Side-chain swaps in a nanobody against a Devosia carrier domain-containing protein

The target was a carrier domain-containing protein from unclassified Devosia, or possibly one domain of it.

Target sequence: MTEAEARRLIVEALHQTARSFNNPVVSARLQAPDGDLELGELELDSLDLVEWSVEIEKRSGAALDTADLAAATRLSDVVKTVMAKAG

Starting nanobody, numbered sequentially along the chain: QVQLQESGGGLVAAGGSLRLSCAASGNPIWKYVLGWYRQAPGKERELVASIRPGSRTDYADSVKGRFTISRDNAKNTVYLAMASLKPEDTAVYYCAAKSIFEDLNEELVEANVDYWGQGTQVTVSS

Co-folded model of the target and the binder:
């Protein structure tokens, strides 16, 4: 799986959560194919994080656990983790 | 690991306003449920307000409509804006944090607080 493919799946999974992204800077970074951001900018709660991880697994086969989510700081960290686990 | 440092306490007249800050270091605050506790002399420490990673807030009945908890993830800081202060609000105010990743539970209760600040004194004069 390429970095671009992993990122696309992760962002698609994010849009499946109940979260609405009203911040135009966040929206623009998500739309850009190599955009990155601090995960805190997404304002996800714990339910959002669970839903996001479930959707990532459905699309990629990569199962993110709570240690993976706790270690992540930026969107690019999630991309790297998915690439490592998708096999 | 997160370290919490409160500031902004002081002496203020009844009816006045004050804004407390809690600067966090070591980890981003979006990973925590954050809150403010207070302890008046001779009383048990009580939860005043909490804010969850998704920005949902909860307040003690005694402060609803007067206090506002907020956070700035870019500055890694949580705030308590206090308005219409009463002498009964006199206490040491403590910043508190609970990680959401151990059990994904966002309820903040004293027994599940992982990290405490050192406290800042708020004194409201009559």
């Amino acid at each position: 799986m390429t970095e671009a493919e992993a990122r696309r799946l992760i962002v698609e999974a994010l849009h499946q959560t109940a979260r609405s992204f009203n911040n135009p800077v966040v929206s623009a970074r998500l739309q850009a194919p190599d955009g990155d951001l601090e995960l805190g900018e997404l304002e996800l709660d714990s339910l959002d994080l669970v839903e996001w991880s479930v959707e990532i697994e459905k699309r990629s086969g990569a199962a993110l656990d709570t240690a993976d989510l706790a270690a992540a700081t930026r969107l690019s960290d999630v991309v790297k983790t998915v690439m490592a686990k998708a096999g | 690991q997160v370290q919490l440092q409160e500031s902004g306490g002081g002496l203020v007249a009844a009816g006045g306003s004050l804004r407390l800050s809690c600067a966090a270091s070591g980890n981003p605050i979006w990973k925590y449920v954050l809150g403010w506790y207070r302890q008046a002399p001779g009383k048990e420490r009580e939860l005043v307000a909490s804010i969850r990673p998704g920005s949902r807030t909860d307040y003690a009945d005694s402060v609803k409509g007067r206090f506002t908890i907020s956070r700035d993830n870019a500055k890694n800081t949580v705030y308590l804006a206090m308005a219409s202060l009463k002498p009964e609000d006199t206490a040491v105010y403590y910043c508190a944090a609970k990680s959401i990743f151990e059990d994904l539970n966002e309820e903040l209760v004293e027994a599940n607080v992982d990290y405490w600040g050192q406290g800042t004194q708020v004194t409201v004069s009559s």

Every structure and outcome here came from computation, and none was measured in an experiment.

1. The first variant put arginine in place of the binder's Pro53, histidine in place of Gly54 and leucine in place of Phe101. Pro53 and Gly54, in CDR2, had grazed target Glu43, Leu44 and Asp45, while Phe101, in CDR3, had rested against target Leu49, Leu69 and Ala70. The predicted verdict was destabilizing for binding, so the starting design remained the baseline. No reliable bound structure emerged, and the loss could not be assigned to any one swap.

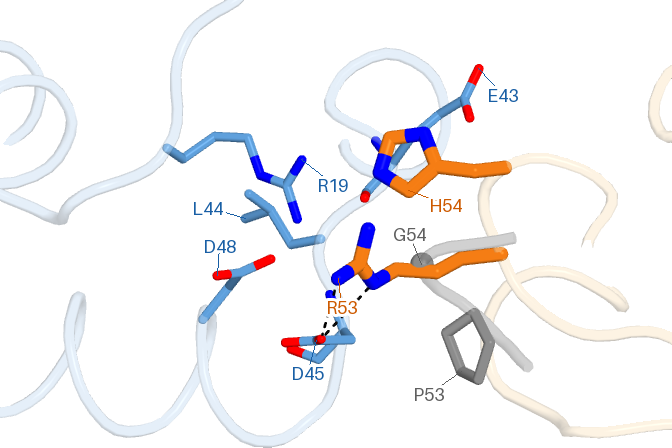
Arginine in place of Pro53 and histidine in place of Gly54 near target Arg19, Glu43, Leu44, Asp45 and Asp48, with old side chains gray, new ones orange and target residues blue. Here and below, any dashes link polar atoms that lie close in one sampled model; only those that persist from model to model count as bonds in the text.

2. Next came glutamine in place of Lys31, proline in place of Gly54 and serine in place of Ile100. Lys31, in CDR1, had hydrogen-bonded to the target backbone at Ala70 and Ala72, whereas the other two had made only glancing contact. Checked in silico, this looked like a downgrade and was dropped. Its placement on the target was uncertain, though losing a lysine that could donate hydrogen bonds to backbone carbonyls was one plausible cost.

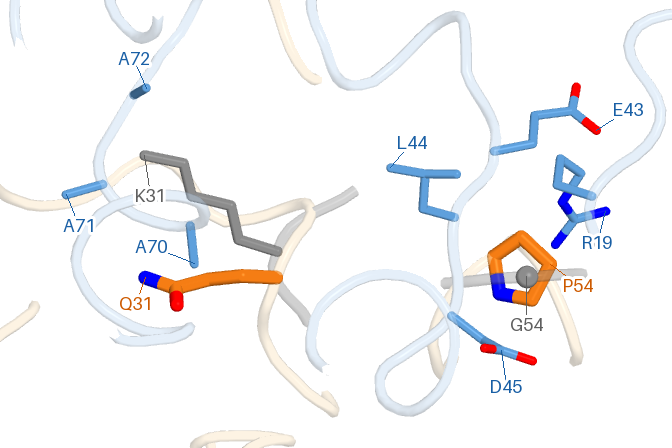
Glutamine in place of Lys31 and proline in place of Gly54, with target Arg19, Glu43 to Asp45 and Ala70 to Ala72.

3. This variant had glutamate in place of Val109, a CDR3 residue with no lasting hold on the target. The predicted binding outlook was neutral, and the baseline kept valine. Glutamate found no steady partner either, which probably explained why the added charge mattered so little.

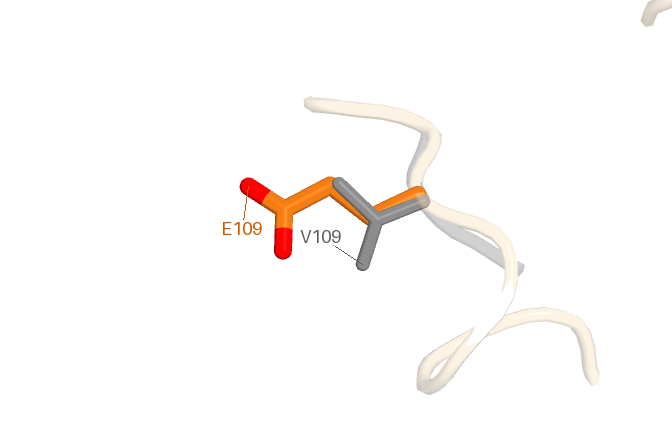
Glutamate in place of Val109, with no target residue close enough to draw.

4. Glycine went in place of Ser55 in CDR2, and valine in place of Ile100 in CDR3. Ser55 had brushed target Glu43, and Ile100 had brushed target Ser46 and Leu49. The variant was predicted to bind less strongly than the baseline and was set aside. It had no dependable docked arrangement, and the faint original contacts did not explain the loss.

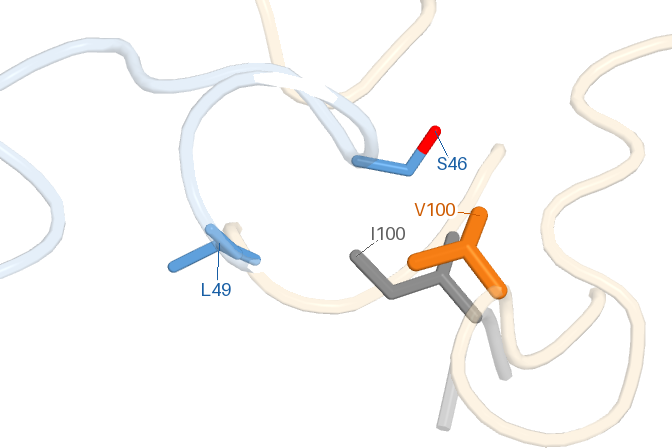
Valine in place of Ile100 beside target Ser46 and Leu49.

5. Both swaps here were in CDR1: tyrosine in place of Trp30 and tryptophan in place of Lys31. Trp30 had lain against target Leu39 and Gly40, and Lys31 had bonded to the target backbone at Ala70 and Ala72. The computed effect on binding was a reduction, so the baseline stood. The bound geometry was unresolved, but a smaller ring at 30 or the loss of lysine's flexible, charged donor could have contributed.

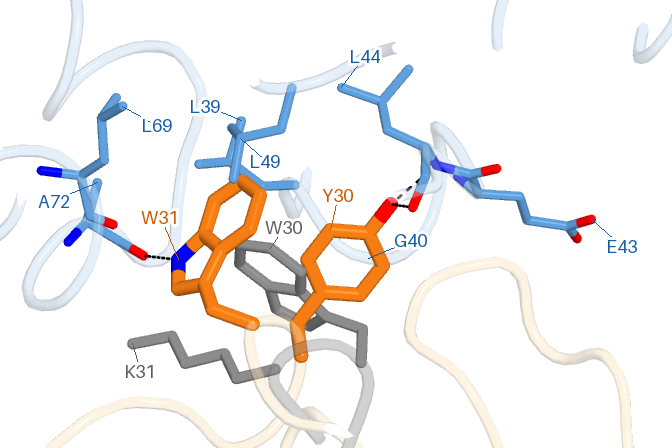
Tyrosine in place of Trp30 and tryptophan in place of Lys31, among target residues including Leu39, Gly40, Leu69 and Ala72.

6. This variant combined methionine in place of Pro28, tyrosine in place of Phe101 and tyrosine in place of Glu106. Pro28, in CDR1, had skimmed target Thr73, and Phe101 had covered the target's Leu49, Leu69 and Ala70 patch. Glu106, in CDR3, had hydrogen-bonded to both the side chain and backbone of target Ser46. The set was expected to lower affinity and was not kept. Without a trustworthy complex, the three effects could not be separated.

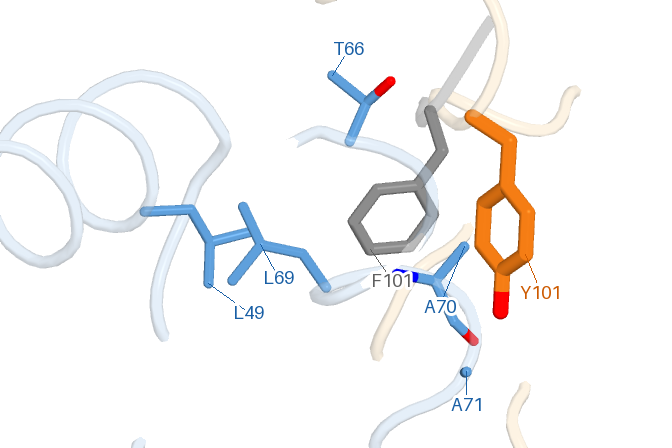
Tyrosine in place of Phe101 near target Leu49, Thr66, Leu69 and Ala70, with the variant laid onto the earlier design's pose.

7. Threonine went in place of Pro53, and isoleucine in place of Leu104 in CDR3. Pro53 had only grazed the target's Glu43 to Asp45 loop, while Leu104 had touched target Ser46 and Thr66 and bonded to Ser46 through its own backbone. The predicted verdict was strongly stabilizing for binding, and this became the baseline. Thr53 settled against that loop, and Ile104 met target Leu47. Hydrogen bonds appeared from Trp30 to target Glu38, from the Ile100 backbone to target Ser46 and from the Phe101 backbone to target Thr66, while framework Asn73 lost its bond to target Gly40. Such scattered changes suggested that the whole nanobody had reseated, and neither swap could take the credit alone.

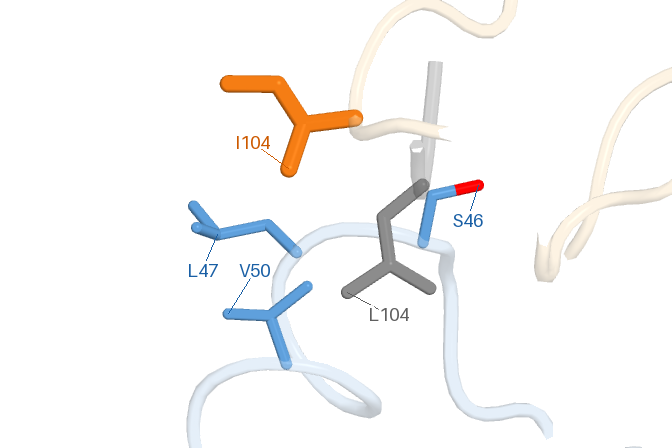
Isoleucine in place of Leu104 near target Ser46, Leu47 and Val50, with the old binder laid onto the new pose.

8. The single swap was lysine in place of Gly54, which had just reached target Glu43. Checked in silico, it looked like an upgrade and was carried forward. Lys54 lay against target Asp45 and formed salt bridges with Asp45 and Asp48, although binder Thr53 came away from target Glu43. A long, positive side chain probably suited this acidic stretch, where glycine had offered no charge.

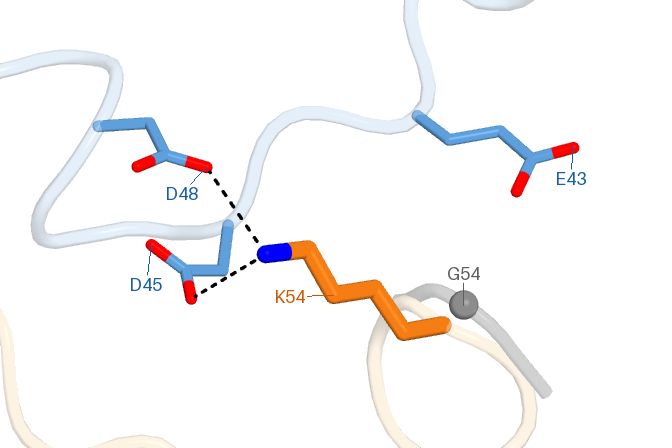
Lysine in place of Gly54 beside target Glu43, Asp45 and Asp48.

9. This variant had glutamate in place of Lys31 and leucine in place of both Ile100 and Phe101. Lys31 had bonded to the target backbone at Ala70 and Ala72. The CDR3 pair had shared target Leu49, with backbone bonds to target Ser46 and Thr66. The predicted outlook was strongly negative, leaving the baseline unchanged. No convincing binding mode was found. Glutamate's inability to replace lysine as a donor was a possible cause, as was poorer hydrophobic fit.

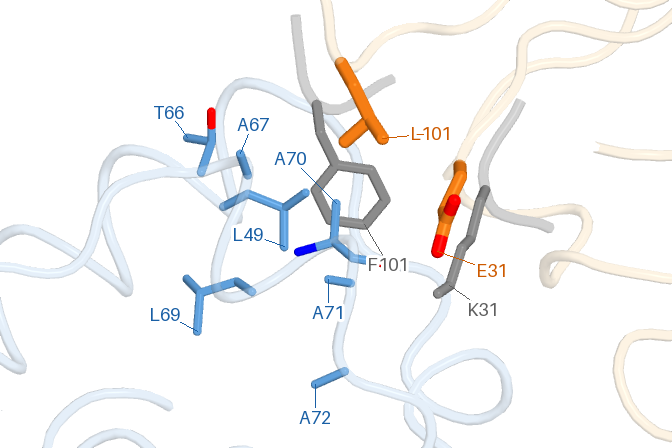
Leucine in place of Phe101 and glutamate in place of Lys31, with target Leu49, Thr66 and Leu69 to Ala72.

10. Asparagine went in place of Lys54, and valine in place of Ile104. The lysine had paired with target Asp45 and Asp48, and the isoleucine had leaned on target Leu47. The variant was predicted to bind far less strongly than the baseline and was discarded. Asn54 made no stable contact and Thr53 lost target Asp45, whereas Val104 reached target Ser46 and Leu47. The missing salt bridges seemed the likelier cause, though valine was not tested alone.

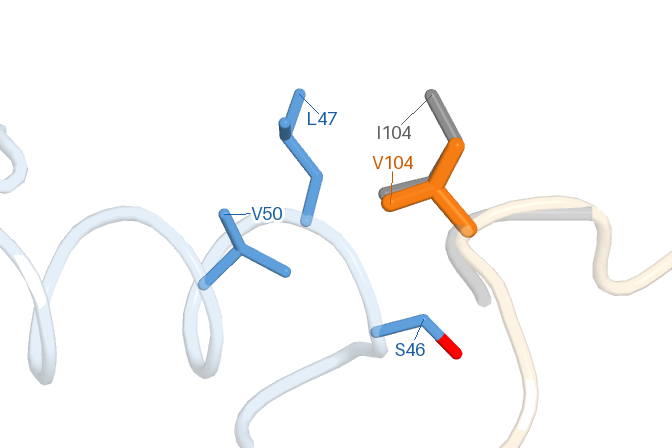
Valine in place of Ile104 beside target Ser46, Leu47 and Val50.

11. Here the swaps were proline in place of Thr53, tyrosine in place of Phe101 and asparagine in place of Asp103. Thr53 had touched target Asp45, Phe101 had covered the hydrophobic patch, and the backbone of Asp103, in CDR3, had bonded to target Ser46. The computed effect on binding was an improvement, and all three entered the baseline. Pro53 rested on target Leu44 and Asp45, while Tyr101 and Asn103 kept their predecessors' contacts. Binder Trp30 gained packing against target Glu38 and Thr73, and binder Arg56 gained a salt bridge to target Asp45. Removing a negative charge near an acidic surface may have helped, but no swap was isolated.

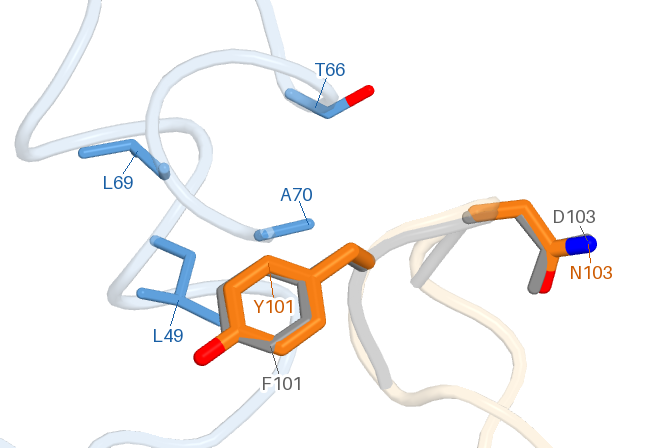
Tyrosine in place of Phe101 and asparagine in place of Asp103, with target Leu49, Thr66, Leu69 and Ala70.

12. This variant had tyrosine in place of Asn103, whose backbone had bonded to target Ser46. It was expected to lower affinity, so asparagine stayed. The backbone bond survived, but neighboring Ile104 lost its packing against target Ser46 and Leu47. The bulky ring probably disturbed how the loop presented that isoleucine.

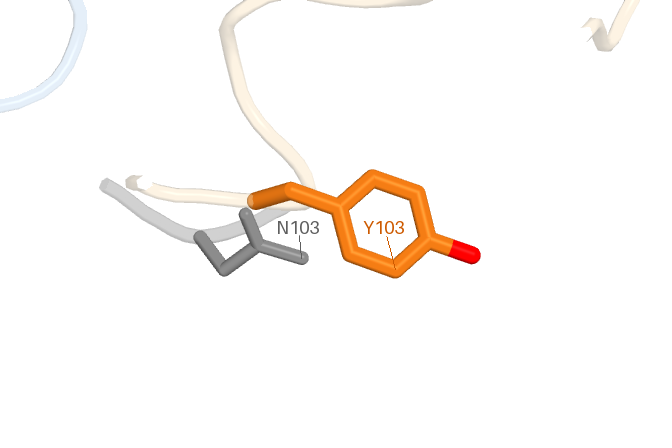
Tyrosine in place of Asn103, with no target residue near enough to be shown.

13. Valine went in place of both Pro53 and Ser55, and phenylalanine in place of Tyr101. Pro53 had sat on target Leu44 and Asp45, Ser55 had lacked a steady partner, and Tyr101 had covered the hydrophobic patch. The predicted verdict was strongly destabilizing for binding, and the baseline held. Val53 touched target Glu43 and Asp45, Val55 stayed unengaged, and Phe101 kept the same contacts. However, Lys54 left target Glu43 and came near positively charged target Arg19, while Trp30 lost packing against target Glu38 and Thr73. A shift in seating, with some charge repulsion, was a reasonable reading.

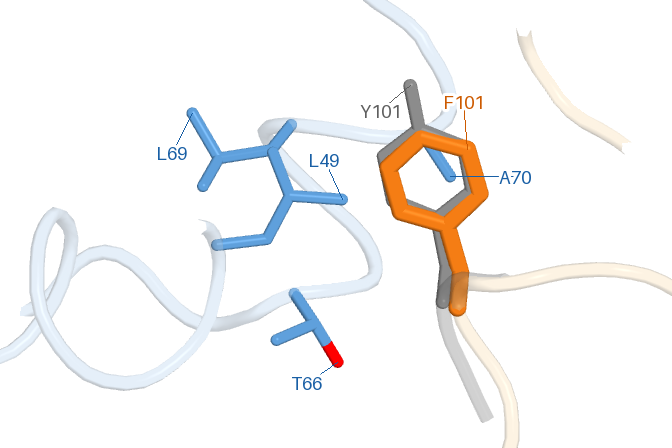
Phenylalanine in place of Tyr101 beside target Leu49, Thr66, Leu69 and Ala70.

14. The swap was tryptophan in place of Ile104, which had nestled against target Ser46 and Leu47. Checked in silico, it looked like a large downgrade and was dropped. Trp104 spread across target Ser46, Leu49, Val50, Thr66 and Leu69, and new backbone bonds ran from it to target Ser46 and from Lys54 to target Glu43. Yet Ile100 lost its hold on target Ser46 and Leu49, and Tyr101 lost its backbone bond to target Thr66. The indole apparently won its contacts by displacing its CDR3 neighbors.

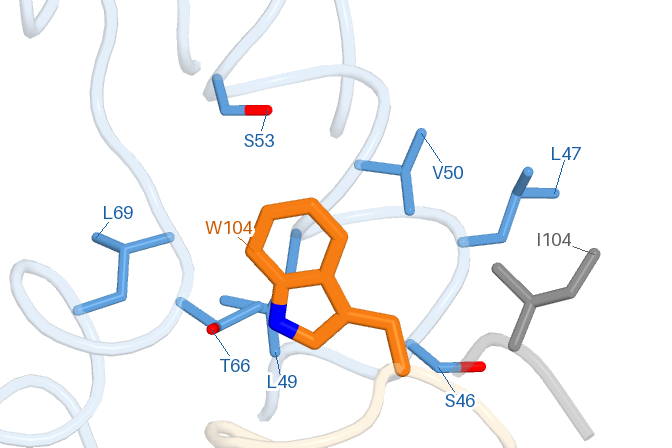
Tryptophan in place of Ile104 among target Ser46, Leu47, Leu49, Val50, Thr66 and Leu69.

15. This variant paired tyrosine in place of Asn103 with glycine in place of Glu106. Both old residues had hydrogen-bonded to target Ser46. The predicted outlook was negative, and neither swap was kept. Tyr103 only skimmed that serine, and Gly106 had no lasting contact. Ile104 again lost its packing, and Arg56 lost its salt bridge to target Asp45, suggesting a general loosening around the serine.

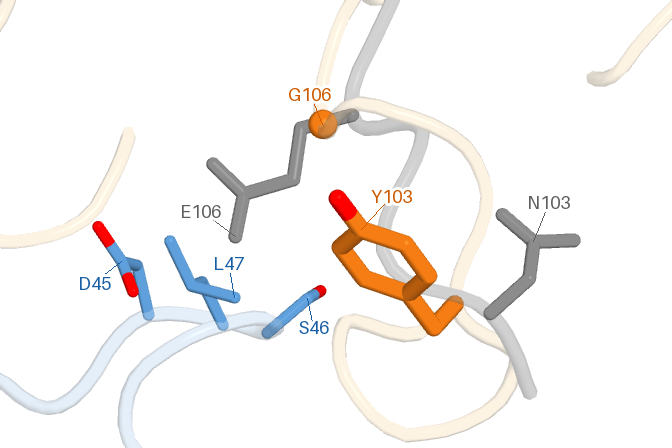
Glycine in place of Glu106 and tyrosine in place of Asn103, with target Asp45, Ser46 and Leu47.

16. Threonine went in place of Glu106, which had held target Ser46 while sitting close to the like charge of target Asp45. The variant was predicted to bind far less strongly than the baseline, so glutamate stayed. Thr106 hardly reached the serine. Glutamate's length and hydrogen bonds were evidently worth more than any relief from repulsion, at least as modelled.

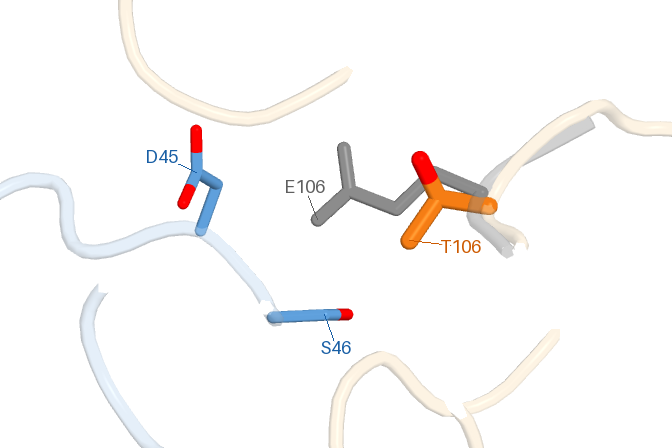
Threonine in place of Glu106 beside target Asp45 and Ser46.

17. The swaps were leucine in place of Ile100 and serine in place of Tyr101. Both old side chains had touched target Leu49, with the tyrosine also covering target Leu69 and Ala70. The computed effect on binding was a large reduction, and the baseline was retained. The complex could not be placed reliably. Serine was probably too small and polar for the patch, though leucine may have contributed.

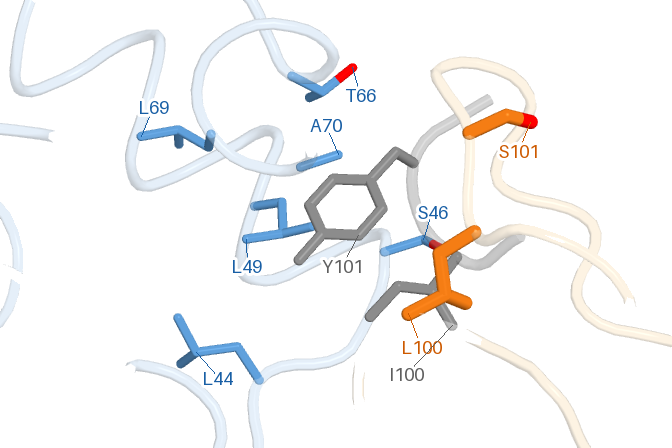
Serine in place of Tyr101 and leucine in place of Ile100, with target Ser46, Leu49, Thr66, Leu69 and Ala70.

18. Leucine went in place of both Arg56 and Ile100, and phenylalanine in place of Tyr101. Arg56, in CDR2, had paired with target Asp45, and the other two had shared target Leu49. The set was expected to lower affinity greatly and was not adopted. Leu56 made no steady contact, and Leu100 kept its backbone bond but lost target Leu49. Phe101 held the patch and added packing against target Thr66. Trp30 again lost its packing against target Glu38 and Thr73, hinting that tyrosine at 101 influenced the overall seating. The lost salt bridge and poorer fit at 100 were also plausible causes.

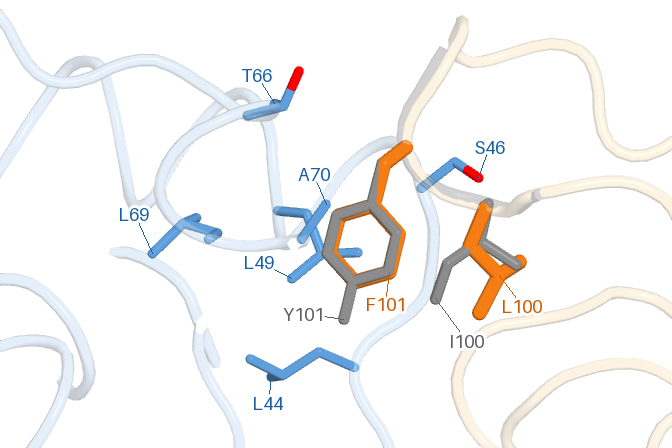
Phenylalanine in place of Tyr101 and leucine in place of Ile100, with target Ser46, Leu49, Thr66, Leu69 and Ala70.

The best design was variant 11, which had a confidently modelled interface and was predicted to bind far better than the start. It carried lysine in place of Gly54, tyrosine in place of Phe101, asparagine in place of Asp103 and isoleucine in place of Leu104, with position 53 back at proline.

Final sequence: QVQLQESGGGLVAAGGSLRLSCAASGNPIWKYVLGWYRQAPGKERELVASIRPKSRTDYADSVKGRFTISRDNAKNTVYLAMASLKPEDTAVYYCAAKSIYENINEELVEANVDYWGQGTQVTVSS

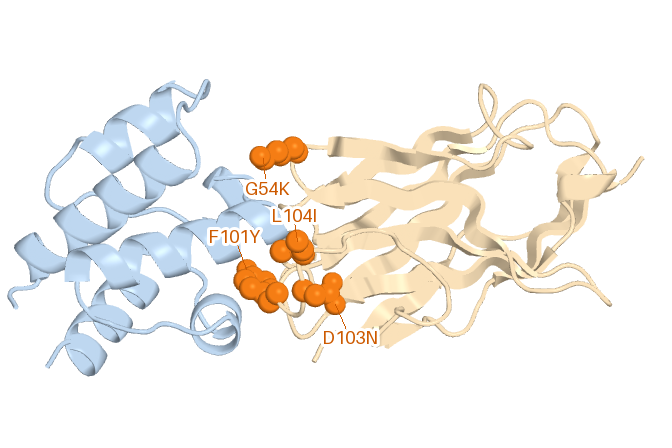
The whole final complex, with the target pale blue, the binder pale orange and side chains that differ from the start as orange spheres.

For this target, the predictions favored positive charge in CDR2, with Lys54 facing target Asp45 and Asp48, Arg56 facing Asp45, and a compact proline or threonine at 53. In CDR3 they favored hydrogen bonds around target Ser46, from Glu106 and the backbones of 100 and 103. They also favored isoleucines at 100 and 104, against target Leu49 and Leu47 respectively, and an aromatic ring at 101 over target Leu49, Leu69 and Ala70. Tyrosine's edge over phenylalanine there was never isolated. In CDR1, Trp30 supplied a broad ring over target Glu38 to Gly40 and Lys31 a donor to the target backbone, though both were changed only in combinations. The predictions argued against shortening Glu106, removing the CDR2 positive charges, or putting bulky aromatics at 103 or 104, even where the larger residue touched more of the target.